The starting design was a 63-residue minibinder set against Proteinase inhibitor I13 from Eucalypteae, or possibly one domain of it. All structures and binding effects described here were predicted by computer, and none was measured in a laboratory.

Target sequence: MGDITKHPYPPCYNGRLCDSRECCFDSKDRVRVEWPELVGQNGEKAKAVIEKDNAYVTVILIRVKKEIGFTDFCCNRVYVWIDEKGNVFQMPLVG

Starting design: GIYRITIYYKENGILKSAIYFYDPEDDDFEEVIDFIKKQFGVKEIKKIESNSPYSDEYIRLIN

Predicted structure:
Amino acid sequence: MGDITKHPYPPCYNGRLCDSRECCFDSKDRVRVEWPELVGQNGEKAKAVIEKDNAYVTVILIRVKKEIGFTDFCCNRVYVWIDEKGNVFQMPLVG
Amino acid sequence: GIYRITIYYKENGILKSAIYFYDPEDDDFEEVIDFIKKQFGVKEIKKIESNSPYSDEYIRLIN
């Protein structure tokens, strides 16, 4: 009934009740759900790459030592944890 | 180094979790706990876990 669509975060979308990020998207959409190559890169550049690679997600830049991230599973969210220099701290993943 | 803290809390009777990263070399232990408590003002914190060598100390302060 509800389709995942491009929309800003929030609200969290997990209308399929997914327990894996691959579940969130139809395989024919051919979107990425993980970005290991972005670790260590500039967070703002990573945001642009991710949102181009997957039109269904919004990147939330979230600062280590400053902010708290939640573990609810959201098909429309990619946390990009950034260090104090603004560089990607860990692999970005849909969720 | 930077360590992960997992915070378990109740919201409307439902157990949930959240993640925070900290560096014990940069932040005083009590200051980190005070920050976490401010973020969970109306939410009931049940447990804090960490891969940090200070994890037992954090648990005692919450209890």

The binder's second strand lay along a target loop. Backbone hydrogen bonds joined binder Ser17 to target Thr71, binder Ile19 to target Gly69, and binder Phe21 to target Lys65. Binder Tyr9 and Ala18 rested against target Phe70, while Tyr20 followed the target from Lys65 to Ile68. That isoleucine also met Phe35, Gln39 and Phe40 of the binder's helix.

Binder Phe21 sat on a hydrophobic patch formed by target Val64, Trp81 and Phe89, with binder Ile19 also touching the tryptophan and Ile2 the phenylalanine. Binder Asp26 formed a salt bridge with target Lys65, close to the like charge of target Glu84. This was the first working design, the reference that a variant had to beat to replace it.

## Variant 1: Ser17Tyr/Gln39Trp

Given Ser17Tyr/Gln39Trp, the binder was predicted to bind far worse. Ser17, on the second strand, had hydrogen-bonded to target Thr71, and Gln39, on the helix, had leaned on target Ile68. The variant could not be placed reliably on the target. Either large ring may have crowded the loop, and both mutations were dropped.

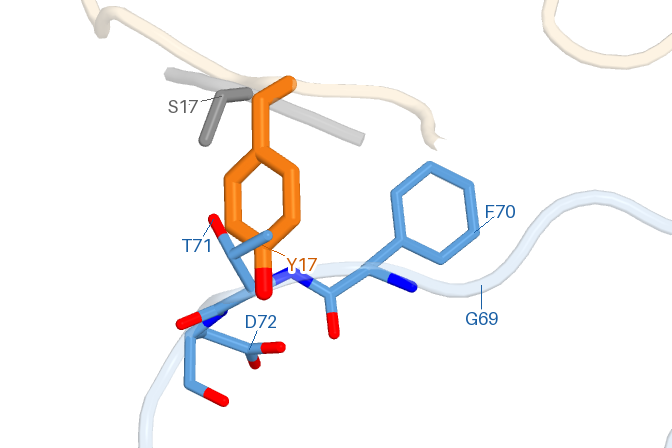
Ser17Tyr near target Phe70 and Thr71, laid onto the earlier pose, with the old side chain gray, the new one orange and the target's residues blue. In every panel, a dashed line is a polar contact in that particular model; the description keeps to bonds found in a majority of the models.

## Variant 2: Ser17Thr/Tyr20Phe/Arg60Ile

I'd call Ser17Thr/Tyr20Phe/Arg60Ile a winner for predicted binding. Thr17 kept a hydroxyl and the hydrogen bonds to target Thr71. Phe20 gave up tyrosine's hydrogen bond to the target Lys65 backbone but still covered Lys65 through Ile68, and binder Ile7 newly reached target Ile68. Position 60, on the fourth strand, made no lasting contact before or after.

Threonine's liking for strands or closer hydrophobic packing may have helped, though no single mutation could be credited. All three entered the working design.

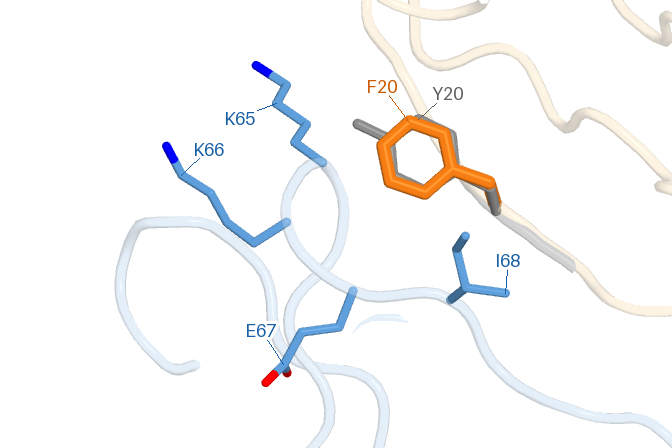
Tyr20Phe beside target Lys65, Lys66, Glu67 and Ile68.

## Variant 3: Ile7Gly/Phe21Trp

With Ile7Gly/Phe21Trp, the binder ranked far below the working design in predicted binding. Trp21 preserved the contacts of Phe21, but Gly7 had no side chain to reach target Ile68. Glycine also tends to destabilize strands, which made it the likelier culprit, although this pairing could not establish that. Neither was kept.

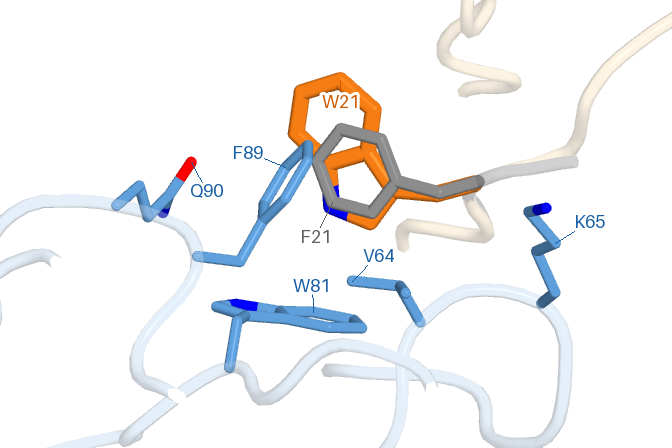
Phe21Trp among target Val64, Trp81 and Phe89.

## Variant 4: Phe21Asp/Ile36Leu

A binder given Phe21Asp/Ile36Leu was expected to bind far worse, and no dependable binding arrangement emerged. Aspartate replaced the ring on the target's hydrophobic patch with a small charged group, which is costly to bury. That seemed a larger disturbance than the swap at helix residue 36, which had only grazed target Ile68, but the two were not separated.

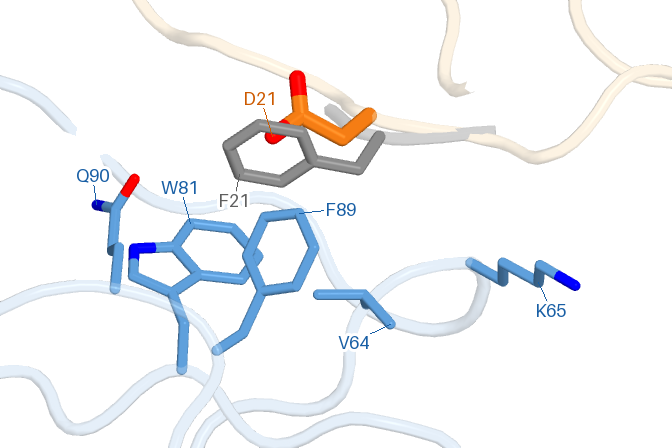
Phe21Asp near target Val64, Trp81 and Phe89, laid onto the earlier pose.

## Variant 5: Phe20Arg

I'd call Phe20Arg a heavy loser for predicted binding. Arg20 gained a hydrogen bond to the target Lys65 backbone but lost contact with target Glu67. Binder Phe21 also lost its backbone bond to Lys65, and binder Ile7 and Phe40 came away from target Ile68. The flat ring had apparently supported neighboring contacts in a way the flexible, charged chain could not. Phe20 stayed.

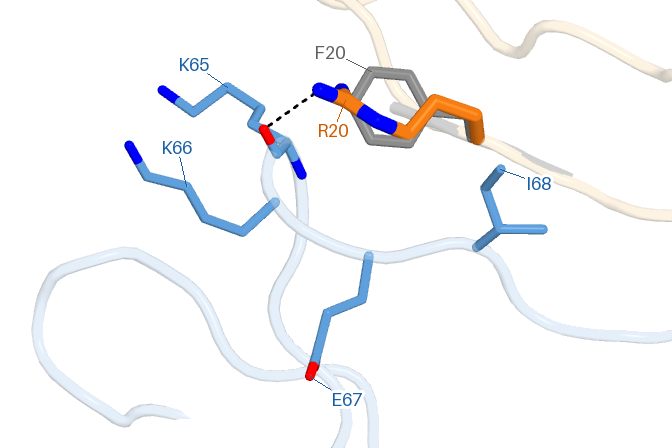
Phe20Arg beside target Lys65, Lys66, Glu67 and Ile68.

## Variant 6: Phe21Ile

With Phe21Ile, predicted binding fell far below that of the working design, and the binder's position became uncertain. As a lone mutation, this indicated that hydrophobicity was not enough here. Isoleucine is shorter and branches next to the backbone, so it probably could not cover target Val64, Trp81 and Phe89 as the ring had.

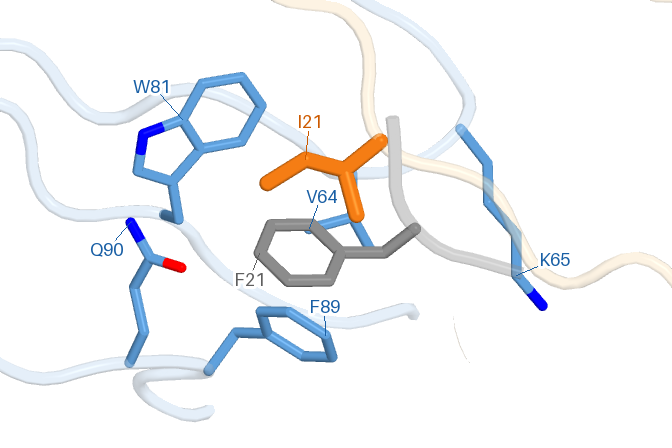
Phe21Ile with target Val64, Trp81 and Phe89.

## Variant 7: Asp23Arg/Asp27Tyr

Given Asp23Arg/Asp27Tyr, the binder was predicted to bind far worse and had no trustworthy placement. Both loop aspartates had only brushed target Lys65. Charge acts beyond direct contact, however, so removing two acids and adding an arginine may have made this loop less welcoming to the lysine. The aspartates were retained.

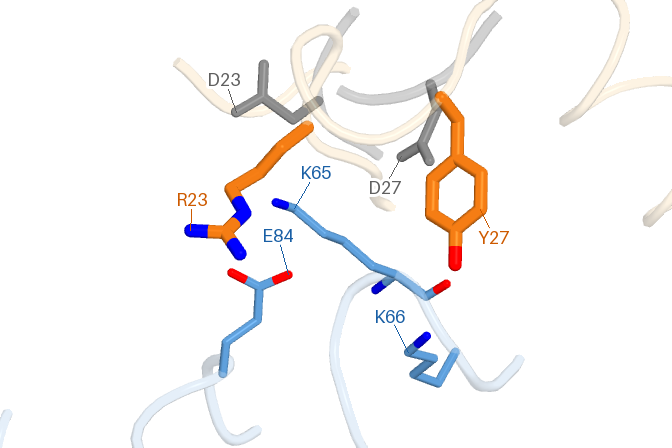
Asp23Arg/Asp27Tyr near target Lys65, Lys66 and Glu84, laid onto the earlier pose.

## Variant 8: Ile2Phe/Ile19Leu/Gln39Glu

I'd call Ile2Phe/Ile19Leu/Gln39Glu neutral for predicted binding. Phe2 spread from target Phe89 onto Val64, Lys65 and Asp83, and binder Asp27 gained a salt bridge to Lys65. Leu19 kept its backbone bond but lost target Trp81, while Glu39 still touched target Ile68. Gains and losses may have canceled, and the working design was unchanged.

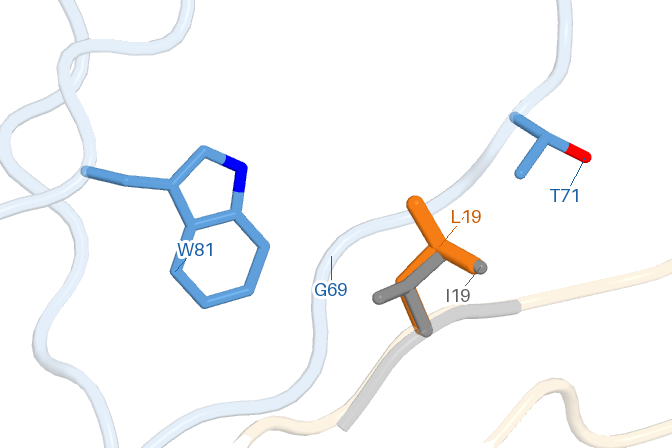
Ile19Leu beside target Gly69, Thr71 and Trp81.

## Variant 9: Ala18Val

With Ala18Val, the binder ranked far below the working design in predicted binding, with no clear way of sitting on the target. Alanine's methyl group had lain against target Phe70, between binder residues that hydrogen-bonded to the loop's backbone. Valine normally suits a strand, so its extra bulk probably interfered with that close approach. Ala18 stayed.

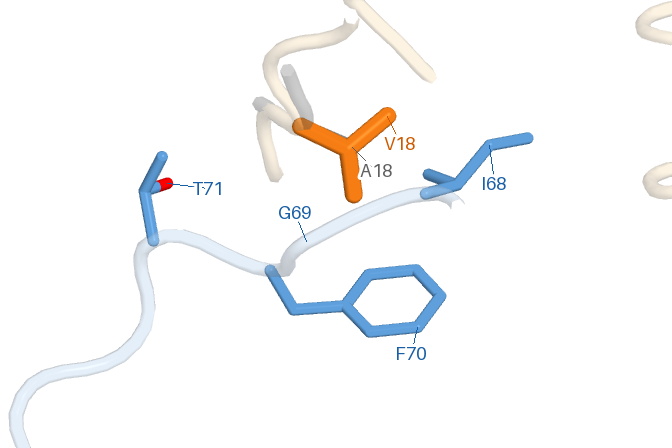
Ala18Val near target Ile68, Gly69, Phe70 and Thr71, laid onto the earlier pose.

## Variant 10: Arg4Pro/Asp56Asn

Given Arg4Pro/Asp56Asn, the binder was predicted to bind better. Neither position 4, on the first strand, nor position 56, in a loop, held a persistent target contact before or after. Elsewhere, binder Ile2 gained packing on target Lys65 and binder Asp27 formed a salt bridge with it. A small shift in the binder's shape could have been responsible, though which mutation mattered was unclear. Both were carried forward.

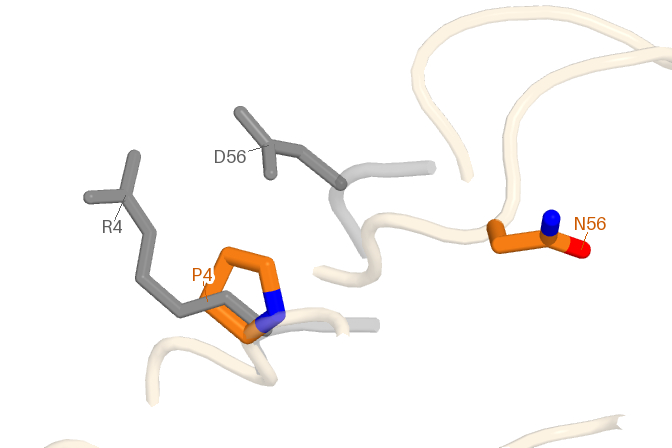
Arg4Pro/Asp56Asn, with no target residue close enough to be drawn.

## Variant 11: Ile2Phe/Ile19Ser/Phe21Leu

I'd call Ile2Phe/Ile19Ser/Phe21Leu a large loss for predicted binding. Phe2 added contact with target Val64, Ser19 kept the backbone bond to target Gly69, and Leu21 still touched the whole hydrophobic patch. The contacts therefore did not explain the drop. Leucine may have filled the patch less well, or serine weakened the strand. None was adopted.

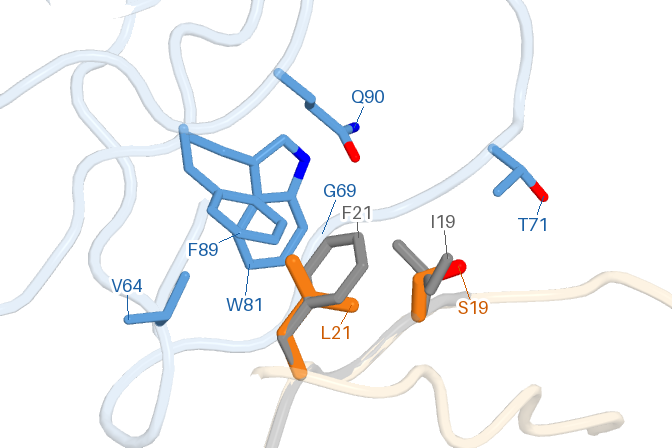
Phe21Leu and Ile19Ser near target Val64, Gly69, Thr71, Trp81 and Phe89, with the old binder laid onto the new pose.

## Variant 12: Asn63Asp

With Asn63Asp, the binder ranked above the working design in predicted binding. The mutation put a negative side chain on the binder's C-terminal residue, which had no sustained target contact in either form. The interface contacts offered no explanation for the gain. Asp63 joined the working design.

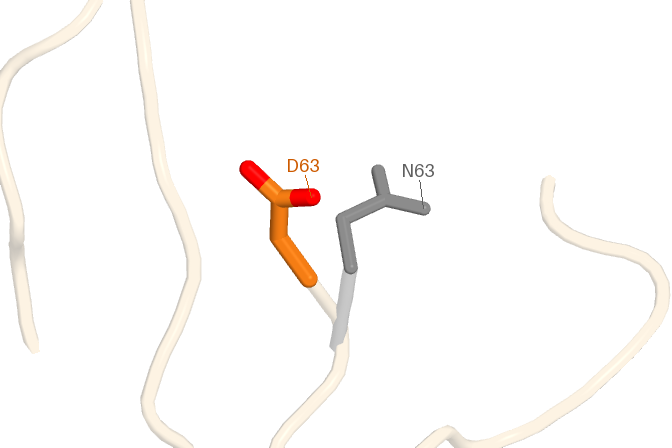
Asn63Asp, with the old binder laid onto the new pose and no target residue near enough to be drawn.

## Variant 13: Ala18Phe

A binder given Ala18Phe was expected to bind far worse. The new ring reached target Ile68 as well as Phe70, but binder Tyr9 lost its own contact with Phe70. As with valine, a larger residue seemed to disturb a space that alanine already fitted, and the mutation was discarded.

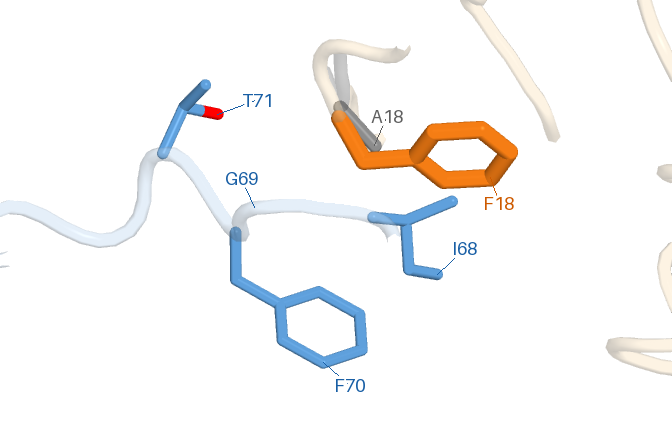
Ala18Phe beside target Ile68, Gly69, Phe70 and Thr71.

## Variant 14: Phe21Trp

I'd call Phe21Trp neutral for predicted binding. Tryptophan kept the backbone bond to target Lys65 and the packing on Val64, Trp81 and Phe89, and extended to Gln90. The patch apparently accepted a larger aromatic without rewarding it, so Phe21 stayed. This also pointed to Ile7Gly as the trouble in variant 3, although the working design had changed since then.

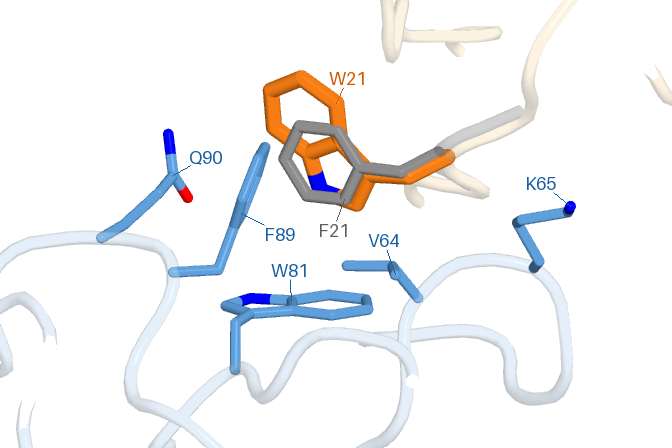
Phe21Trp among target Val64, Trp81, Phe89 and Gln90.

## Variant 15: Phe21Met/Asp26Met/Asp27Asn

With Phe21Met/Asp26Met/Asp27Asn, predicted binding dropped far below that of the working design. Met21 held target Val64 and Trp81 but missed Phe89. The uncharged Met26 and Asn27 gave up the salt bridges to target Lys65, and binder Asp23 no longer packed against it. Any relief from removing a negative charge near target Glu84 seemed to be outweighed. Hydrophobic and ionic contacts were lost together, so their shares were unknown.

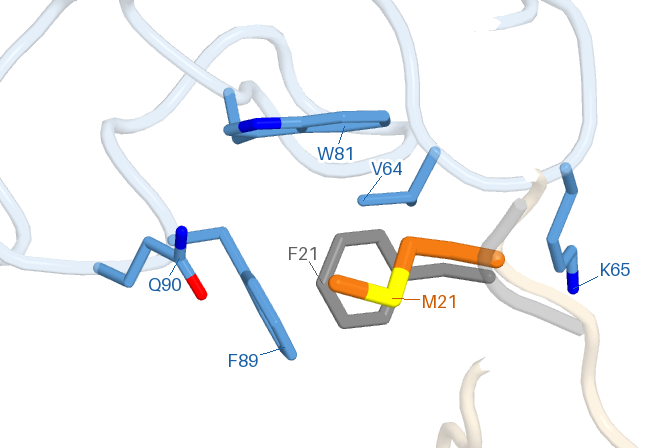
Phe21Met among target Val64, Trp81 and Phe89.

## Variant 16: Ile2Ser/Ala18Ser

Given Ile2Ser/Ala18Ser, the binder was predicted to bind far worse. Ser2 still met target Phe89 but no longer Lys65. Ser18 only skimmed the target from Ile68 to Thr71, and binder Tyr9 again lost target Phe70. Position 18 may have needed a nonpolar side chain as well as a small one, though the change at position 2 could have contributed. Neither serine was kept.

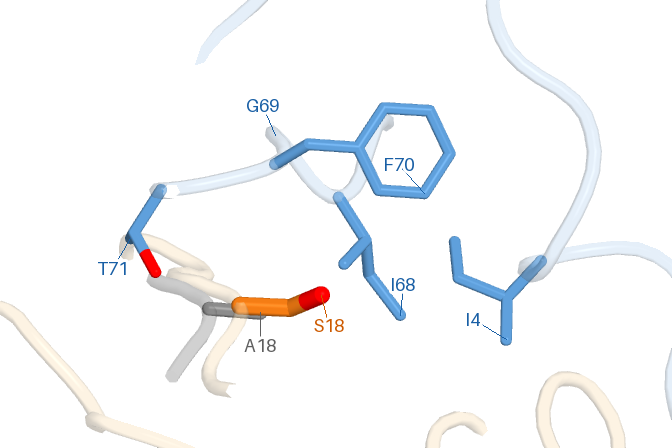
Ala18Ser beside target Ile68, Gly69, Phe70 and Thr71.

## Variant 17: Phe21Thr/Asp26Tyr/Asp27Trp

I'd call Phe21Thr/Asp26Tyr/Asp27Trp a heavy loser for predicted binding. A small polar residue replaced the ring on the target's hydrophobic patch, and bulky aromatics replaced the acids paired with target Lys65. No reliable complex was obtained, so the new contacts could not be read. Either loss might have been enough, and the variant was set aside.

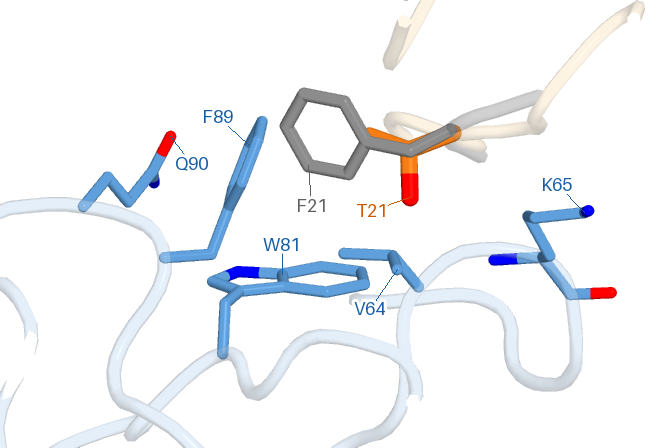
Phe21Thr near target Val64, Trp81 and Phe89, laid onto the earlier pose.

## Variant 18: Tyr9Leu/Ile19Val/Phe20Ile

With Tyr9Leu/Ile19Val/Phe20Ile, the binder ranked far below the working design in predicted binding. Leu9 scarcely reached target Phe70, and Ile20 kept target Glu67 and Ile68 but lost Lys65 and Lys66. Val19 gained packing on target Thr71 and Trp81, which Ile19 no longer made in the working design. That gain apparently could not offset the loss of two aromatic rings, and none of the mutations was retained.

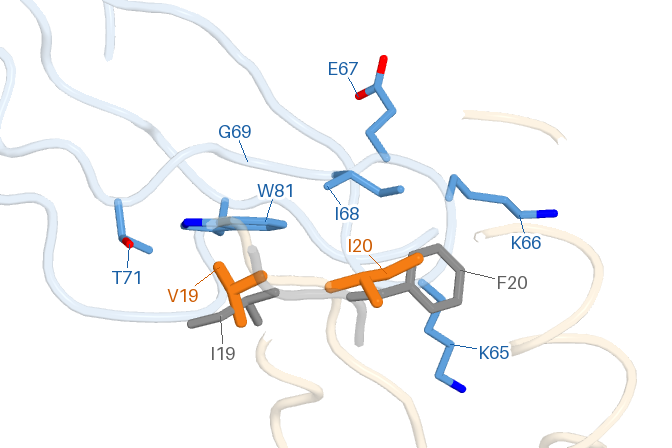
Ile19Val and Phe20Ile along target Lys65 to Gly69, with Thr71 and Trp81.

## Variant 19: Ile7Ser/Phe40Met

Given Ile7Ser/Phe40Met, the binder was expected to bind far worse, and its placement was uncertain. Ile7 on the first strand and Phe40 on the helix had both packed against target Ile68. A small polar residue and a flexible one probably enclosed it less well and may have loosened the binder's own fold. Their effects were not separated, and both were dropped.

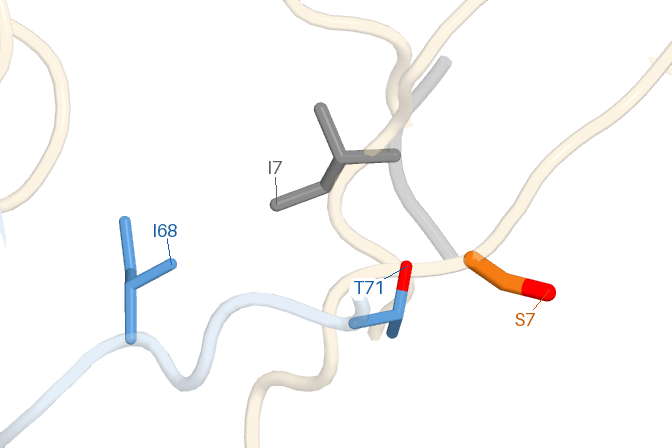
Ile7Ser near target Ile68 and Thr71, laid onto the earlier pose.

## The final design

The best design was variant 12, carrying Arg4Pro/Ser17Thr/Tyr20Phe/Asp56Asn/Arg60Ile/Asn63Asp. Its predicted binding was far better than that of the starting design, and its interface was modelled with confidence.

Final design: GIYPITIYYKENGILKTAIFFYDPEDDDFEEVIDFIKKQFGVKEIKKIESNSPYSNEYIILID

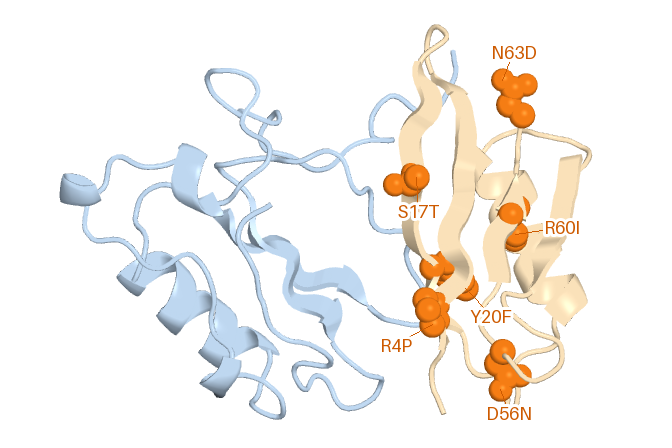
The whole final complex, with the target pale blue, the binder pale orange and the side chains that differ from the start as orange spheres.

## What this target wants from a binder

The predictions favored a binder strand hydrogen-bonded to the backbone of target Lys65, Gly69 and Thr71, with closely fitted side chains. Binder position 21 needed an aromatic, phenylalanine or tryptophan, over target Val64, Trp81 and Phe89. Position 20 did best with phenylalanine along target Lys65 to Ile68. Position 18 favored alanine against target Phe70, supported by Tyr9, and position 17 suited a small hydroxyl-bearing residue beside target Thr71.

Around that strand, the predictions favored hydrophobic binder residues at 7, 35 and 40 enclosing target Ile68, and aspartates at 23, 26 and 27 facing target Lys65, though this evidence came from combined mutations or from contacts alone. They argued against enlarging position 18, using a nonaromatic residue at 20 or 21, shrinking Ile7 or stripping the acidic loop. Extra contacts did not reliably improve predicted binding, while some changes away from the interface did.